Client: The target is the secretion system C-terminal sorting domain-containing protein from Porphyromonas gingivalis.

Target sequence: MSQIAGYFSSDSGVYPNPVKDVLNIKHEGDFGVRIFDFSGRLVLSMENTRMIGVKFLTAGAYVIKLMTQGSTPAERFIKL

Starting minibinder: SKAEREIRRLVAEVLRKGDRASKKEMKRLVRNFIRRVRKFQKSPIRKLESKQLISMIEQGISKETIKRGLNAFKDQLIEDQRAQ

Structure prediction before any mutation:
């Protein structure tokens, strides 16, 4: 199954990286949030949220994907 | 403290009962837990985190991850009490 990866525009982003407790999302418009662990398993799915509590995630690398109209930008982040 | 003991007791009950619970039962257990600890929730992020817990269950996220979420929420509630 192939995945078409996009990238965040200069006006969008996910911060901080690395992150300890709360991940913030800067993105205009409506979007879904999907977070995947190292193995590609979904660990969180939310709609139109700009703050995500990530304390429950084990330390390591993750991918966050925004489900928007027309694109699905993705970014890796490090959970401390 | 008395609040910390109550929070720990309530989470332990959810974890114990949830071990063999269906998705429907787990959602009910977690919703009841969230209602019972409402008085200990001191910041808006706790409301977001409680919605995250429910969403994890609804989306079929692994029970292992949901348990981690419950324990993290417990730890945050206790931390909030100590900050008083």
């Amino acid at each position: 199954m192939s995945q078409i990866a996009g990238y965040f525009s200069s006006d969008s982003g996910v911060y901080p990286n690395p992150v300890k407790d709360v991940l913030n999302i800067k993105h205009e418009g409506d979007f879904g949030v999907r977070i995947f662990d190292f193995s590609g398993r979904l660990v969180l799915s939310m709609e139109n949220t700009r703050m995500i509590g990530v304390k429950f995630l084990t330390a390591g690398a993750y991918v966050i994907k925004l489900m928007t109209q027309g694109s699905t930008p993705a970014e890796r982040f490090i959970k401390l | 403290s008395k609040a910390e003991r109550e929070i720990r007791r309530l989470v332990a009950e959810v974890l114990r009962k949830g071990d063999r619970a269906s998705k429907k039962e787990m959602k009910r257990l977690v919703r009841n837990f969230i209602r019972r600890v409402r008085k200990f929730q001191k910041s808006p992020i706790r409301k977001l985190e409680s919605k995250q817990l429910i969403s994890m269950i609804e989306q079929g996220i692994s029970k292992e991850t949901i348990k981690r979420g419950l324990n993290a929420f417990k730890d945050q509630l206790i931390e909030d009490q100590r900050a008083q």

Consultant: Every structure and every effect on binding discussed here comes from computation, with no experiment behind it.

Client: What does Ile45→Trp do, in the binder's third helix?

Consultant: It is predicted to bind much worse. Ile45 rests against the target's Val22, and the larger Trp also reaches Met51, Ile52 and Gly53. But binder Gln52 loses target Leu44, and binder Ala72 loses target Lys55, suggesting that the bulky ring disturbs the fit elsewhere. The starting design stays.

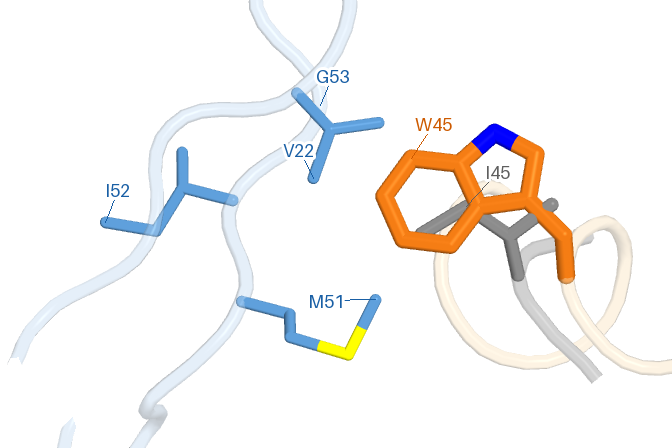
Ile45→Trp beside Val22, Met51, Ile52 and Gly53, with the old side chain gray, the new one orange and target residues blue. These views use one predicted model apiece and draw its polar contacts as dashes; the text follows the consensus of the predictions, so the two can differ.

Client: And Asp19→Glu + Gly69→Ala, in the first and fourth helices?

Consultant: The calculation favors this mutant, which becomes the running best. Position 19 makes no lasting contact with the target either way. Gly69 only grazes the target's Phe56, whereas Ala sets a methyl group against it, and binder Glu49 now meets target Gly53. This comparison alone cannot divide the credit between the mutations.

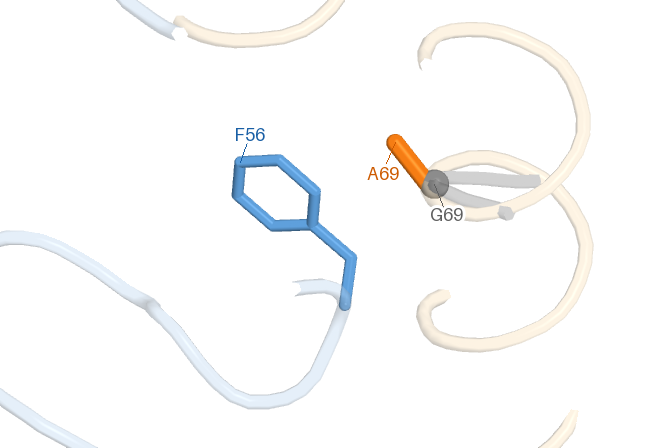
Gly69→Ala beside the target's Phe56.

Client: What about Ala69→Gly, keeping Glu19?

Consultant: That is predicted to bind worse, so Ala69 stays. Without the methyl group, the contact with target Phe56 fades again. This isolates a contribution from Ala, probably because it fills a small gap beside the aromatic ring; it also suits a helix better than Gly does.

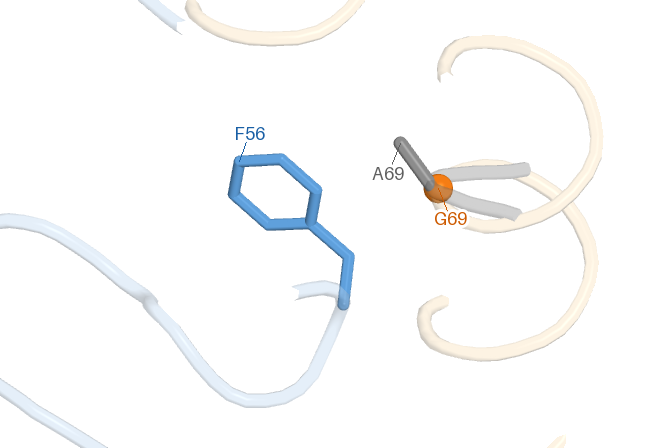
Ala69→Gly next to the target's Phe56.

Client: How does Leu48→Phe fare, in the third helix?

Consultant: It is strongly disfavored by the calculation. Both side chains lie against the target's Met51, so the contacts don't explain the drop. Perhaps a rigid, flat ring fits this spot less well than Leu's branched chain.

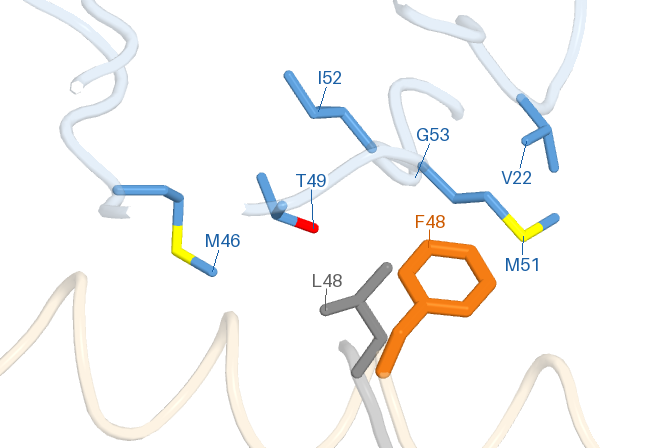
Leu48→Phe with the target's Val22, Met46, Thr49, Met51, Ile52 and Gly53.

Client: And its neighbor, Glu49→Arg?

Consultant: Predicted binding is far worse. Glu49 sits against the target's Gly53, but with Arg the binder cannot be placed reliably, so there are no new contacts to interpret. Reversing the charge near target Lys55 could contribute, though that is conjecture.

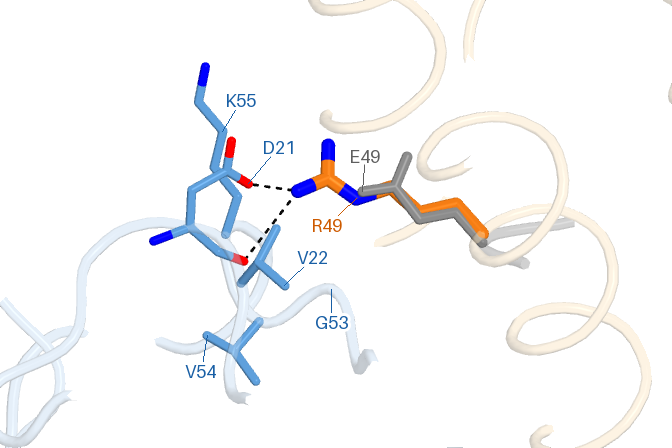
Glu49→Arg near the target's Asp21, Val22, Gly53, Val54 and Lys55.

Client: What happens with Phe40→Tyr, in the second helix?

Consultant: It is predicted to bind better, and Tyr40 joins the running best. Neither residue keeps any contact with the target, so the interface offers no explanation. The added hydroxyl may act indirectly through the binder's own fold.

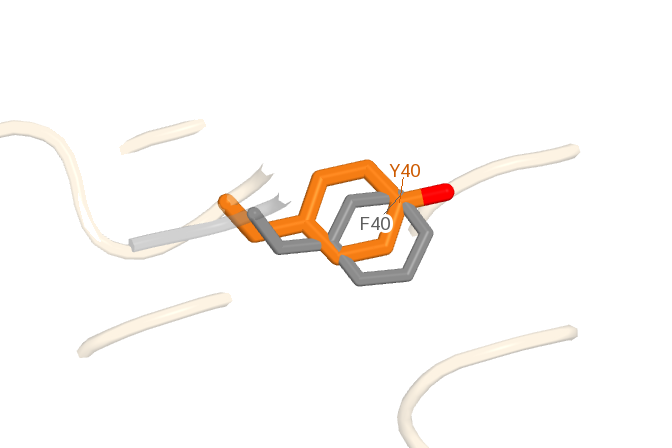
Phe40→Tyr, with no target residue close enough to be drawn.

Client: What about Leu48→Lys?

Consultant: The calculation heavily disfavors it. Lys still reaches the target's Met51, as Leu does, but brings a charge to a nonpolar contact. Together with the Phe mutant, this suggests that both Leu's shape and its hydrophobicity matter.

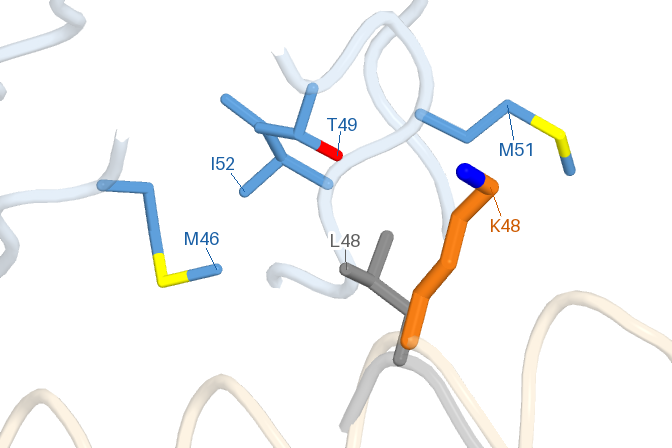
Leu48→Lys with the target's Met46, Thr49, Met51 and Ile52.

Client: And Glu49→His?

Consultant: This mutant is predicted to bind much worse. His fails to hold Glu's contact with target Gly53, although binder Gln52 now leans on that residue. Like Arg, it lacks Glu's negative charge and has a different shape, and either could matter.

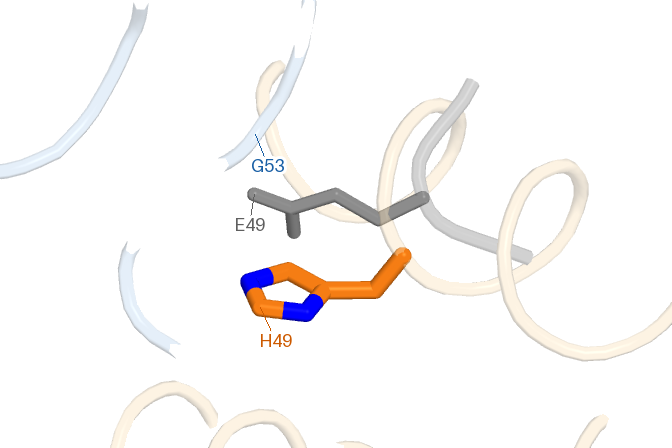
Glu49→His beside the target's Gly53.

Client: How about Lys51→Trp + Ser55→Phe, both in the binder's third helix?

Consultant: The pair is strongly disfavored by the calculation. Trp lies against target Met46, which Lys only brushes. Phe covers target Ser45 and Met46 but cannot make Ser's hydrogen bond to the Ser45 backbone.

Farther away, binder Ile61 gains target Leu44, while the binder's Glu49, Gln52 and Ala72 lose the target's Gly53, Leu44 and Lys55, respectively. The rings may shift the helix, but neither can be blamed individually.

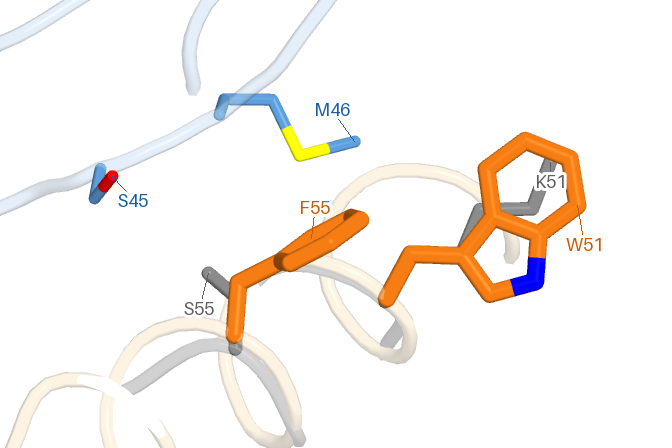
Lys51→Trp + Ser55→Phe beside the target's Ser45 and Met46.

Client: What comes of Ile61→Tyr + Ala72→Phe?

Consultant: Binding is predicted to be far worse. Ile61, in the loop between the third and fourth helices, nestles against the target's Leu42 and Val43. Ala72, in the fourth helix, touches target Lys55 and Phe56. With both enlarged, no dependable arrangement of the complex emerges. Crowding is plausible at either position.

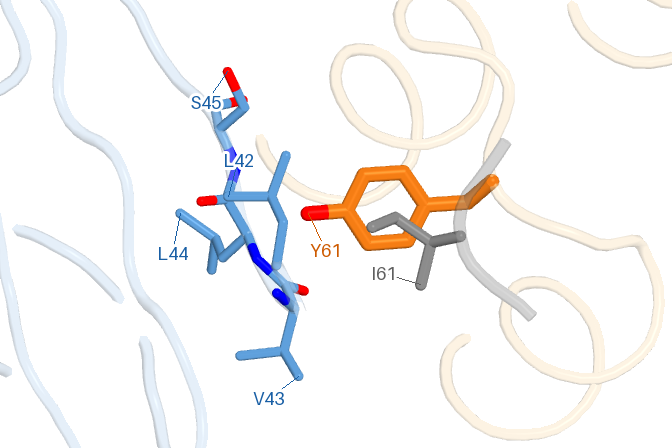
Ile61→Tyr near the target's Leu42, Val43, Leu44 and Ser45.

Client: And Gln59→Asn, toward the end of the third helix?

Consultant: This one is favored by the calculation and is carried forward into the running best. Asn keeps Gln's contact with target Ser45, while binder Ala72 slips away from target Lys55. The contacts show no clear gain, though the shorter amide may sit more comfortably beside the small, polar Ser.

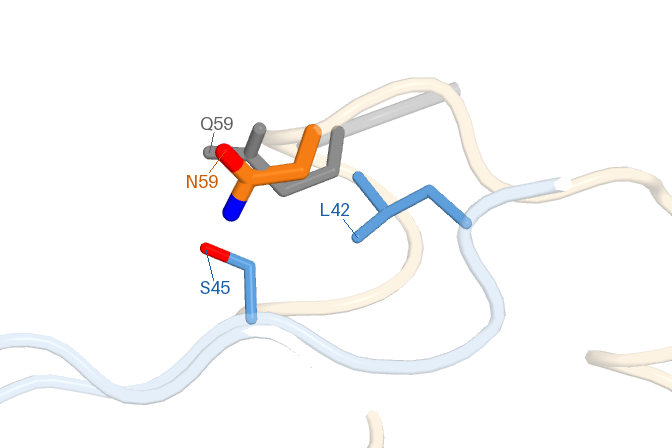
Gln59→Asn with the target's Leu42 and Ser45.

Client: What does Gln52→Met do, in the middle of that helix?

Consultant: It is predicted to bind much worse. Gln52 lies against the target's Leu44 and Met46 while hydrogen-bonding to the Gly53 backbone. Met is similar in size but has no amide, and the mutant's position on the target becomes uncertain. That hydrogen bond probably helps anchor the helix.

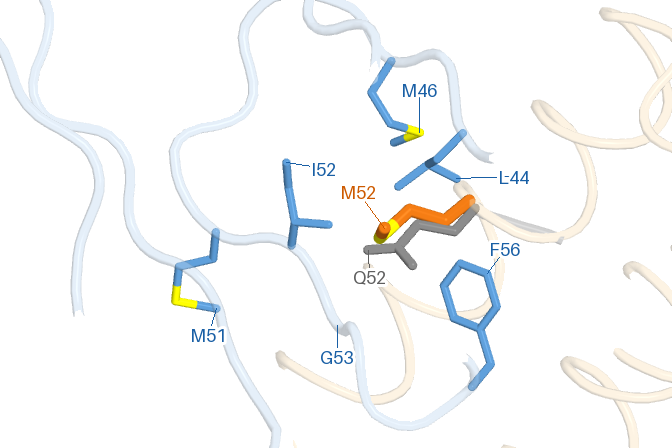
Gln52→Met laid onto the earlier design's pose, with the target's Leu44, Met46, Met51, Ile52, Gly53 and Phe56.

Client: How does Asn59→Gly + Gln76→Arg compare?

Consultant: The calculation disfavors it by a wide margin. Gly gives up Asn's firm contact with target Ser45, merely skimming it and Leu42. In the fourth helix, Arg touches target Lys55 as Gln does, but adds a positive charge.

The binder's Gln52, Ser55 and Ile61 pick up the target's Gly53, Met46 and Leu44, respectively. However, binder Ser55 loses its hydrogen bond and binder Met56 leaves target Leu44. Either mutation could be responsible.

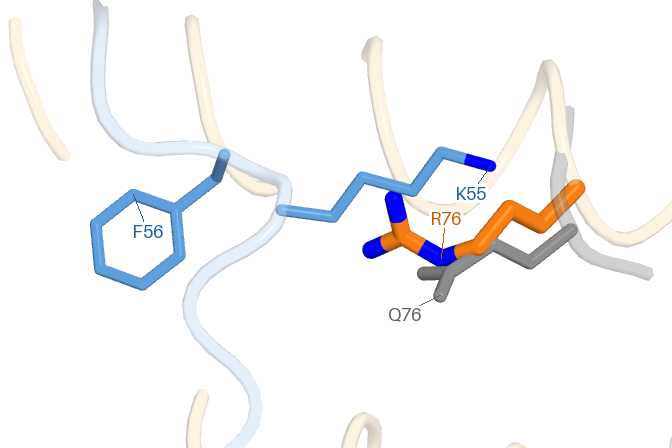
Gln76→Arg beside the target's Lys55 and Phe56.

Client: What about Glu49→Gly?

Consultant: Predicted binding becomes much worse. Removing the side chain removes the contact with target Gly53, and Gly may also loosen the helix. Since larger and smaller replacements both fare poorly, Glu itself seems to supply something useful.

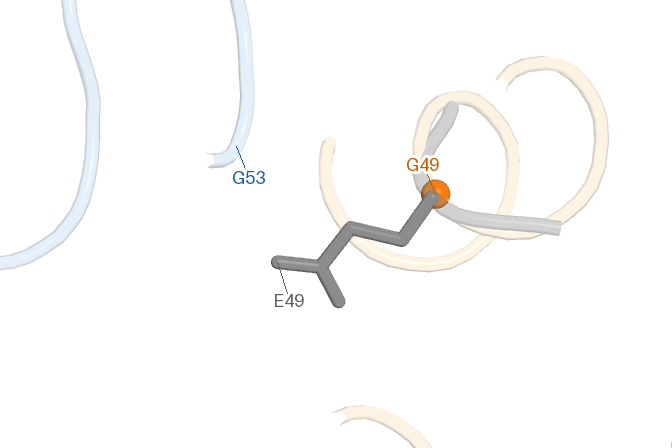
Glu49→Gly next to the target's Gly53.

Client: And Ile61→Trp on its own?

Consultant: It is sharply disfavored by the calculation. Ile fits against the target's Leu42 and Val43, whereas Trp leaves the binder without a trustworthy placement. A large ring here is enough to do harm, which is consistent with the Tyr-containing mutant and suggests limited room.

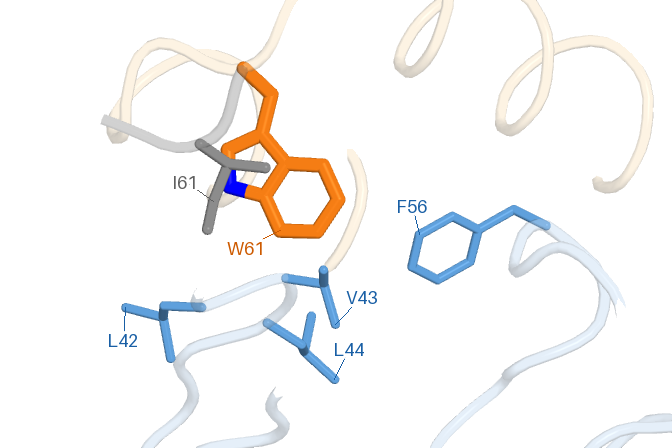
Ile61→Trp near the target's Leu42, Val43, Leu44 and Phe56.

Client: What happens with Leu48→Met + Glu49→Ala?

Consultant: This mutant is predicted to bind far worse. Met keeps Leu's contact with target Met51 and extends to Val22 and Gly53, while Ala lets go of Gly53. Binder Lys51 gains a hydrogen bond to the target's Asn48 backbone, and binder Gln52 and Ser55 gain target Gly53 and Met46, respectively.

Yet binder Ile45 loses target Val22, and binder Ile61 loses target Leu42 and Val43. The binder appears to settle differently, at a cost to both ends of this contact surface. The mutations' separate effects remain unknown.

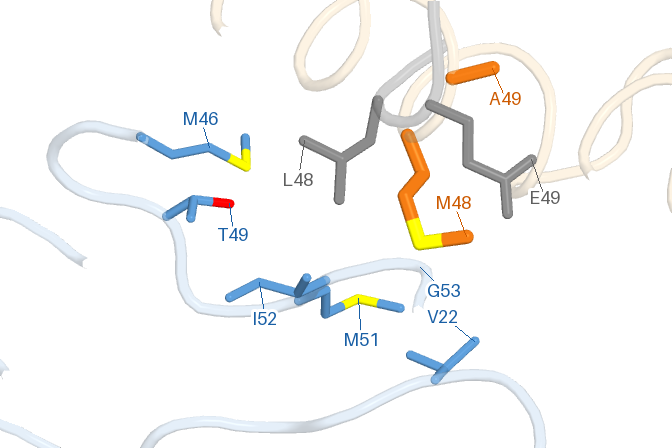
Leu48→Met + Glu49→Ala with the target's Val22, Met46, Thr49, Met51, Ile52 and Gly53.

Client: How about Ser55→Ile in the binder?

Consultant: The calculation strongly disfavors it. Ile trades Ser's hydrogen bond to the target's Ser45 backbone for a nonpolar contact with Met46. Binder Asn59 bonds to that backbone instead, apparently without making up the loss. As the Phe-containing mutant also suggests, this strand seems to suit a small hydroxyl side chain.

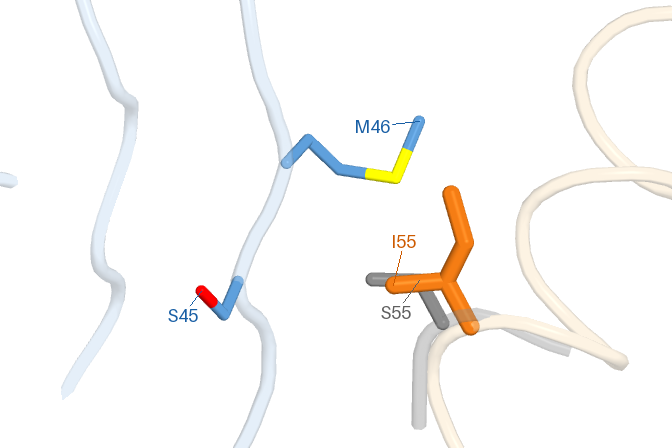
Ser55→Ile beside the target's Ser45 and Met46.

Client: And Gln76→Arg alone?

Consultant: It is predicted to bind much worse, even with Asn59 intact. Arg keeps Gln's contact with target Lys55 and forms a salt bridge with target Asp21, and binder Ala72 regains Lys55. But Arg's positive charge sits close to that of Lys55, and repulsion may outweigh the new bridge.

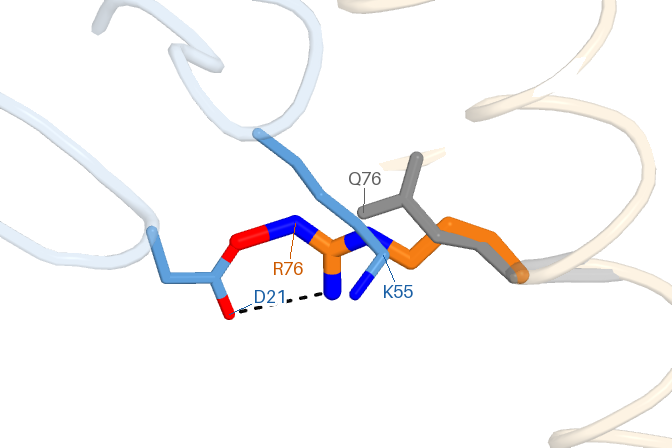
Gln76→Arg with the target's Asp21 and Lys55.

Client: What does Ile45→Thr do?

Consultant: It is disfavored by the calculation. Ile45 touches the target's Val22 and Met51 in the running best, whereas the smaller, more polar Thr only grazes Val22. Binder Leu48 gains target Ile52 and binder Thr65 gains target Val43, seemingly without compensating. Considering Trp as well, a medium-sized hydrophobic residue appears to fit best.

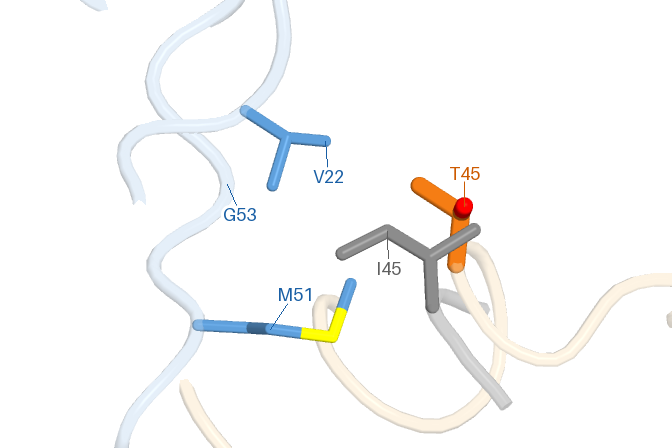
Ile45→Thr near the target's Val22, Met51 and Gly53.

Client: Which design comes out best overall?

Consultant: The one carrying Asp19→Glu + Phe40→Tyr + Gln59→Asn + Gly69→Ala. It is predicted to bind far better than the starting design, and its interface is modelled with confidence.

Final sequence: SKAEREIRRLVAEVLRKGERASKKEMKRLVRNFIRRVRKYQKSPIRKLESKQLISMIENGISKETIKRALNAFKDQLIEDQRAQ

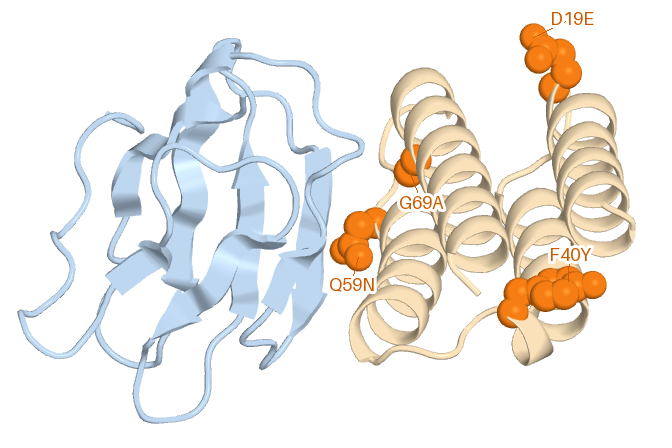
The whole final complex, with the target pale blue, the binder pale orange and side chains that differ from the start as orange spheres.

Client: So what does this target want from a binder?

Consultant: The predictions favor medium-sized aliphatic residues at both ends of the third helix's contact surface: Ile45 and Leu48 at the target's Val22 and Met51, and the loop's Ile61 at its Leu42 and Val43. Between them, they favor polar residues along the target's strands. Binder Gln52 and Ser55 hydrogen-bond to the backbone of target Gly53 and Ser45, with Glu49 beside Gly53 and the short amide of Asn59 beside Ser45.

The target's Phe56 is surrounded by the binder's Met56, Thr65, Arg68, Ala69 and Ala72. Only position 69 is varied alone among these, and Ala is preferred to Gly. The target's Lys55 meets neutral Gln76 and forms a salt bridge with Glu79 on the binder. Away from the interface, binder Tyr40 is favored for reasons that remain unclear.

The predictions argue against large rings at binder positions 45, 48 and 61, positive charge at 48, 49 or 76, replacing Glu49, and swapping the hydrogen-bonding Gln52 or Ser55 for hydrophobic residues. Added bulk often makes new contacts while costing existing ones, and the favored mutations are all small.